Mutations in an antibody Fv modelled against a DUF2917 domain-containing protein

The starting design was an antibody Fv set against a DUF2917 domain-containing protein from Sulfuritalea sp., with both variable domains touching the target's strands and loops. All structures and binding outcomes here were predicted from models, not measured.

Target: MPTAQTLLLHPDRPLCLDAARGAELRVDAGIVWITVGGVAGDVFLAAGECYRVPGRGRVLAEAMRGTASVRLESAARRAIPIRFEAA

Starting design: VH: EVQLVQSGAEVKKPGASVKVSCKASGYDFLDDGISWVRQAPGQRLEWMGYIYPYFNIAKYNEKFTGRVTITRDTSASTAYMELSSLRSEDTAVYYCARLSEYETPILTVALDYWGQGTLVTVSS VL: DIQMTQSPSSLSASVGDRVTITCRASQDISKKLNWYQQKPGKAPKLLLYYASNLESGVPSRFSGSGSGTDYTLTISSLQPEDFATYFCQQTYRLPFTFGGGTKVEIK

Numbering is sequential along each chain. H: and L: mark the binder's heavy and light chains, and residues without a prefix belong to the target.

CDR-H1 reached R65, while CDR-H2 covered I31, A46, M64 and R65 and formed a salt bridge from H:K59 to E49. CDR-H3 laid hydrophobic side chains against T6, A29, A47 and T67. The light chain met R26, D28, R71 and the stretch from A47 to E49.

Step 1, H:Y54→Q + H:K59→V + H:E101→S, was predicted to bind far more weakly than the starting design. H:Y54 had rested against R65, H:K59 had bonded to E49 and the F44 backbone, and H:E101 had hydrogen-bonded to the G30 backbone. The variant had no reliable pose, so the loss could not be traced to one mutation.

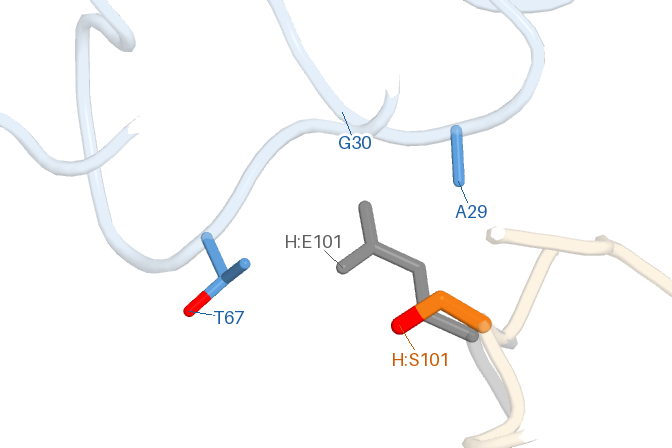
H:E101→S laid onto the earlier pose near A29, G30 and T67, with the old side chain gray, the new one orange and target residues blue. Dashes in these pictures mark polar contacts in a single prediction; the discussion ignores those that don't recur across predictions.

With L:R93→E in step 2, engagement was likely enhanced. This CDR-L3 arginine had sat close to the like-charged R26, and glutamate replaced that presumed repulsion with a salt bridge. Although H:L30 lost its backbone hydrogen bond to R65, the variant became the best design so far.

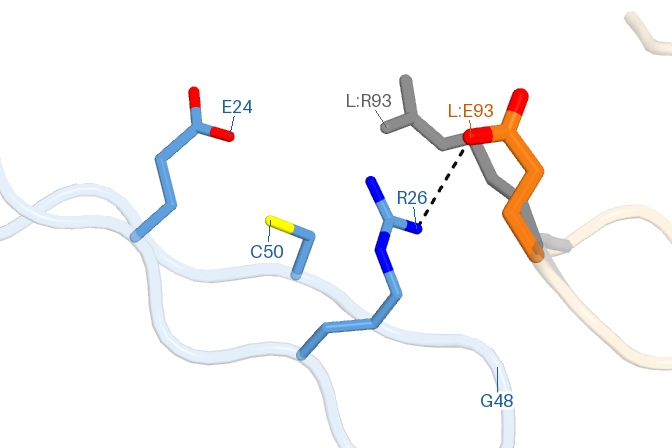
L:R93→E with E24, R26, G48 and C50.

Step 3, H:D31→Y + H:K59→Y + H:I106→Y, gave what was likely a far poorer binder than the best design so far. Tyrosines displaced the charged partners of R65 and E49 and the isoleucine touching T6. No dependable pose emerged; lost charge pairing and added bulk were both plausible causes.

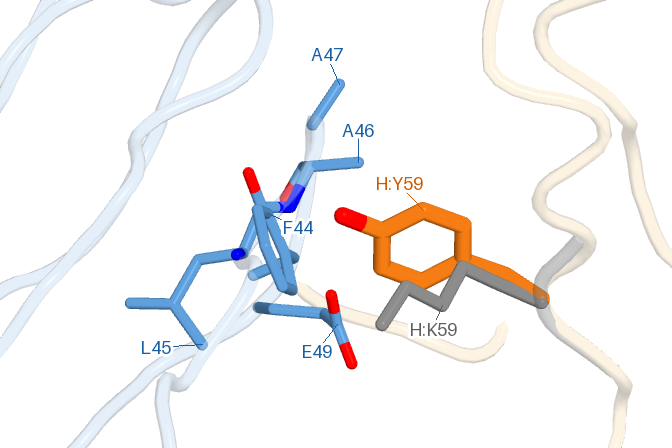
H:K59→Y laid onto the earlier pose beside F44, L45, A46, A47 and E49.

In step 4, the H:L30→Q + H:F55→G variant bound much less strongly in the model. H:L30 had only grazed R65, whereas H:F55 in CDR-H2 had packed against M64 and R65. Removing the ring was the more obvious suspect, but the mutations were not separated and the pose was uncertain.

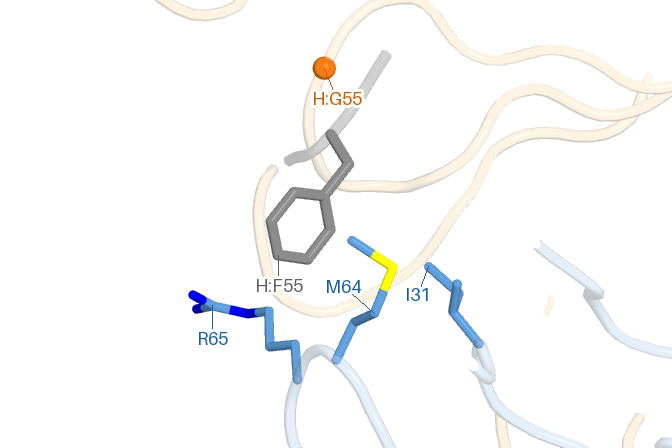
H:F55→G laid onto the earlier pose near I31, M64 and R65.

Step 5, H:F55→Y + L:Y92→F + L:E93→R, was expected to show far weaker binding. H:Y55 kept the ring's packing and added a hydrogen bond to the M64 backbone. However, L:F92 lacked the hydroxyl that had bonded to R26, and L:R93 gave up the salt bridge to it. Losing these polar contacts probably outweighed the gain.

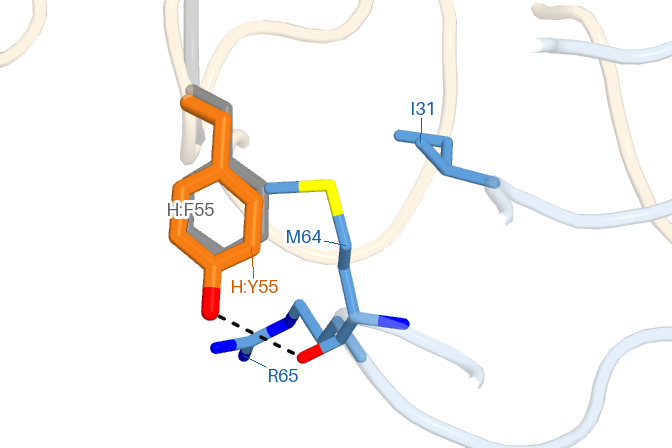
H:F55→Y with I31, M64 and R65.

With H:D32→N in step 6, predicted engagement was preserved. Neither side chain at this CDR-H1 position touched the target consistently, which may explain why removing the charge mattered little. The mutation was not carried forward.

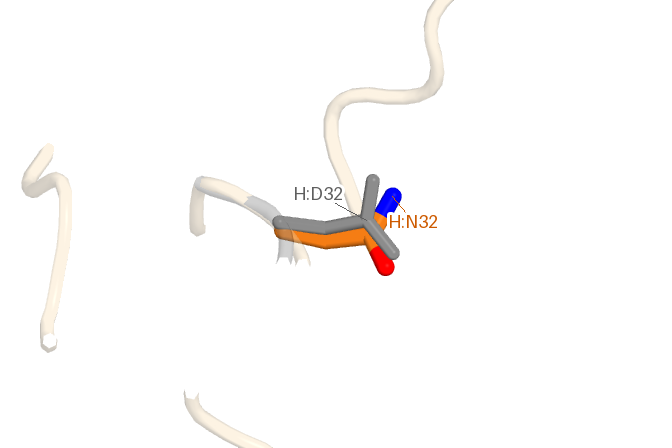
H:D32→N, with no target residue close enough to be drawn.

Step 7, H:D31→G + H:K59→Y + H:L107→I, likely produced a much poorer binder. It removed the salt-bridge partners of R65 and E49 and reshaped the CDR-H3 leucine that had lain across A29, T67, A68 and S69. The complex could not be modelled with confidence, leaving the individual effects unresolved.

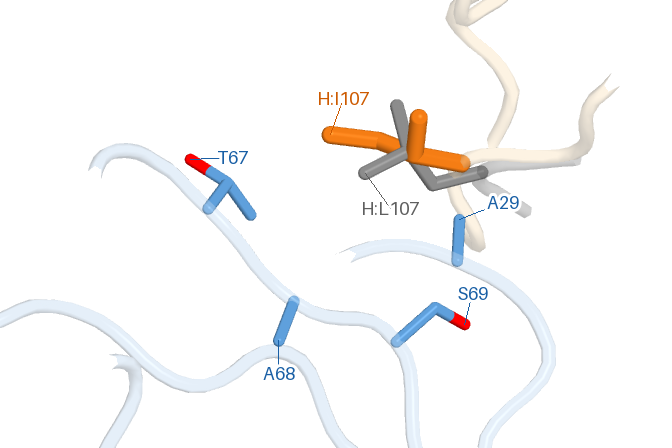
H:L107→I laid onto the earlier pose against A29, T67, A68 and S69.

In step 8, the H:I106→P variant was computed to bind about as strongly as the best design so far. Proline packed against T6 as isoleucine had, suggesting that either compact nonpolar side chain suited this CDR-H3 position. Isoleucine was retained.

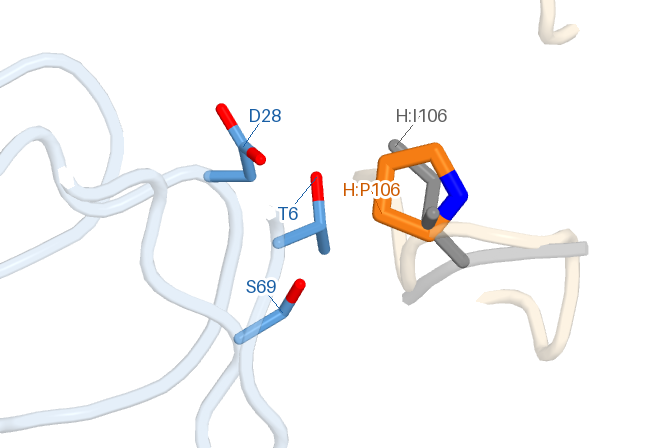
H:I106→P with T6, D28 and S69.

Step 9, H:I57→V + H:L107→Q + L:Y92→H, was predicted to show much weaker binding. The shorter H:V57 no longer reached I31 and M64, and L:H92 stayed against R26 but lost the hydrogen bond. H:Q107 kept most of the leucine's packing and hydrogen-bonded to T67, which apparently did not compensate.

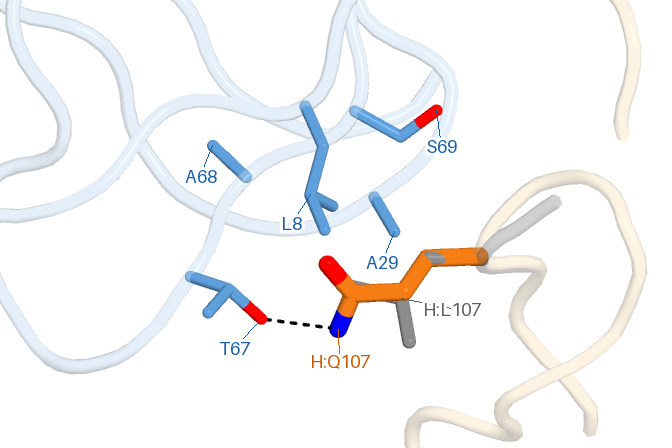
H:L107→Q with L8, A29, T67, A68 and S69.

With H:V109→Y in step 10, modelled engagement was severely impaired. This CDR-H3 valine had fitted against A29 and A47, and the single substitution left no credible pose. The space against these alanines was probably too tight for an aromatic ring.

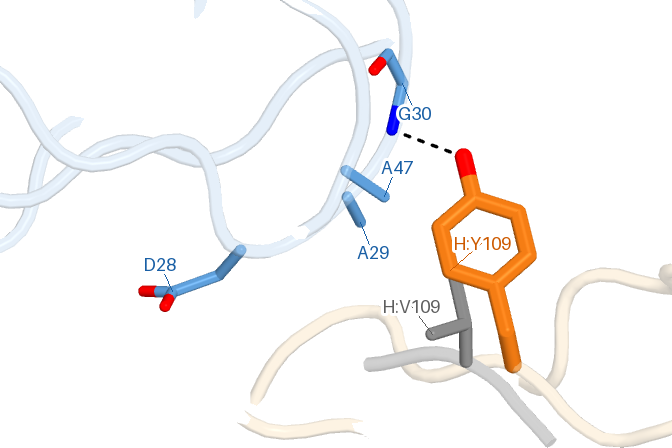
H:V109→Y with D28, A29, G30 and A47.

Step 11, H:L30→W + H:I57→Y + H:K59→Y, was likely a far poorer binder, with no trustworthy pose. Large rings replaced a marginal contact with R65, the packing against I31 and M64, and the lysine paired with E49. Every variant that had neutralized H:K59 had fared badly, although each also carried other mutations.

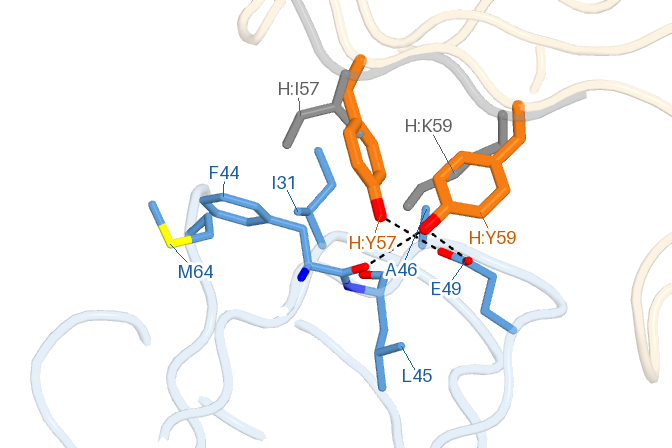
H:K59→Y and H:I57→Y with I31, F44, L45, A46, E49 and M64.

In step 12, the H:D28→A variant matched the best design so far in predicted binding. This CDR-H1 aspartate had merely brushed R65, and alanine made no lasting contact, so little seemed to be at stake. The mutation was not kept.

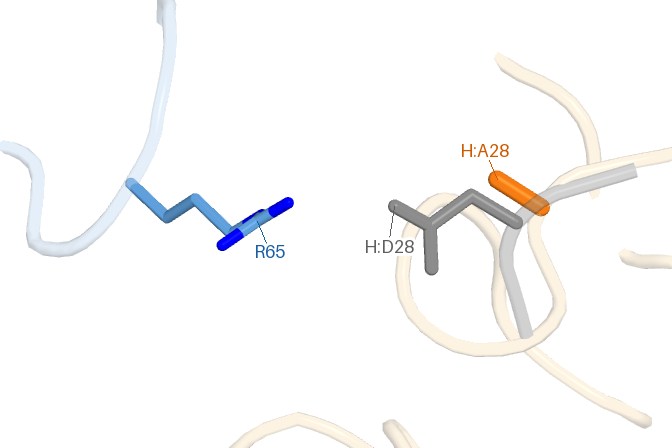
H:D28→A near R65.

Step 13, H:Y54→E + L:K32→R, was expected to show stronger binding. H:E54 exchanged packing against R65 for a salt bridge. In CDR-L1, L:R32 kept the salt bridge to D28 and packed against R71 despite their like charges. Nearby, L:Y92 shifted its hydrogen bonding from R26 to R71, while L:S30 lost its bond to R71. Either mutation could have supplied the gain, and both were carried forward.

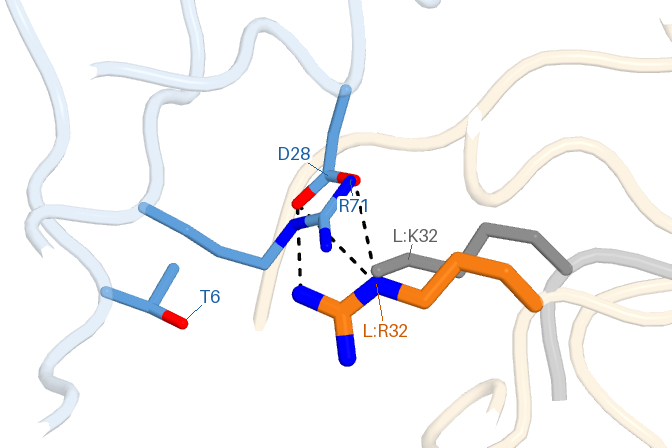
L:K32→R with T6, D28 and R71.

With H:E54→Q + H:K59→R + L:Y92→E in step 14, engagement was likely enhanced. H:Q54 traded the R65 salt bridge for packing. H:R59 kept the E49 salt bridge and restored the F44 backbone hydrogen bond, which had lapsed in the preceding design. L:E92 replaced tyrosine's packing and hydrogen bonds with salt bridges to R26 and R71, though it lay near the like-charged D28. The gains at H:R59 and L:E92 plausibly outweighed the losses, and this became the best design so far.

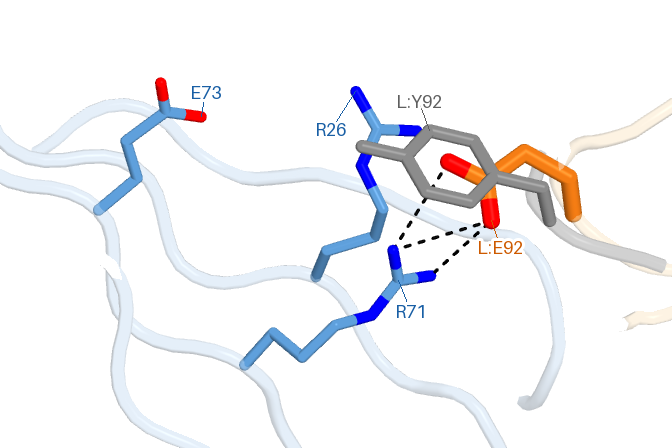
L:Y92→E with R26, R71 and E73.

Step 15, H:D31→W + H:F55→I + L:R32→H, likely gave a poorer binder. H:W31 kept a backbone hydrogen bond to R65 and added packing against R65 and G66. However, H:I55 touched only I31, giving up M64 and R65, and L:H32 reduced the D28 salt bridge to a hydrogen bond and lost contact with R71. These losses probably dominated.

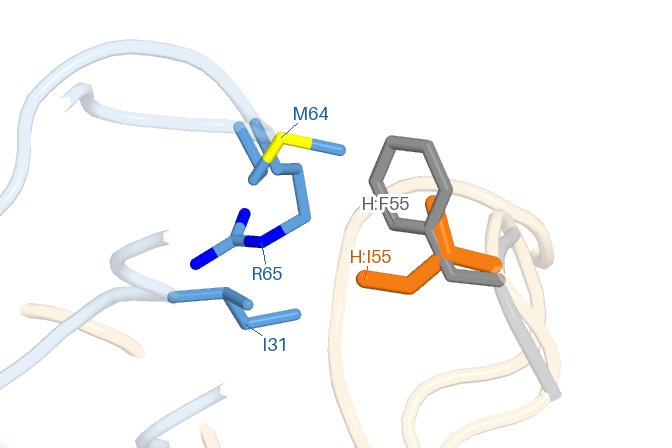
H:F55→I with I31, M64 and R65.

The best design overall came from step 14 and differed from the start by H:Y54→Q + H:K59→R + L:K32→R + L:Y92→E + L:R93→E. It was predicted to bind far better than the starting design, with a confidently modelled interface.

Final design: VH: EVQLVQSGAEVKKPGASVKVSCKASGYDFLDDGISWVRQAPGQRLEWMGYIYPQFNIARYNEKFTGRVTITRDTSASTAYMELSSLRSEDTAVYYCARLSEYETPILTVALDYWGQGTLVTVSS VL: DIQMTQSPSSLSASVGDRVTITCRASQDISKRLNWYQQKPGKAPKLLLYYASNLESGVPSRFSGSGSGTDYTLTISSLQPEDFATYFCQQTEELPFTFGGGTKVEIK

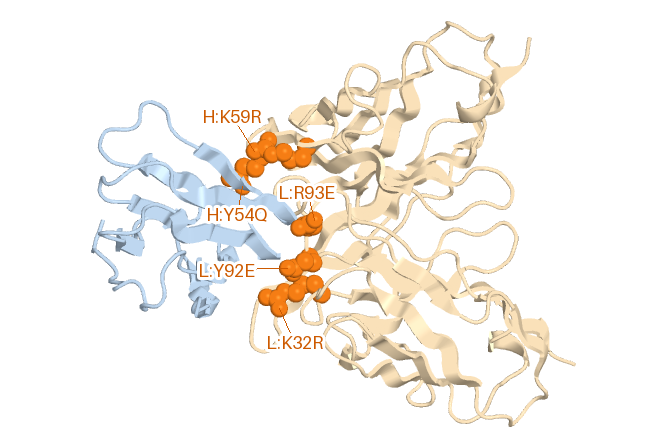
The whole final complex, with the target pale blue, the binder pale orange and side chains that differ from the start as orange spheres.

For this target, the predictions favored matched charges around a closely fitted hydrophobic patch. R26 and R71 suited acidic partners in CDR-L3, shown directly for L:E93 and only in combination for L:E92. The target's D28 and E49 suited long basic side chains, L:R32 and H:R59. The best design also kept H:F55 and H:I57 over the I31, M64 and R65 surface, H:L107 and H:V109 against A29, and hydrogen bonds from H:Y50, H:E101 and L:L94 to the target backbone. H:D28, H:D32 and H:I106 tolerated the substitutions tried. The predictions argued most clearly against a positive charge facing R26 from L:93 and a bulky ring at H:109. On the weaker evidence of combined mutations, they also disfavored neutralizing H:59 or L:32 and shrinking H:55 or H:57.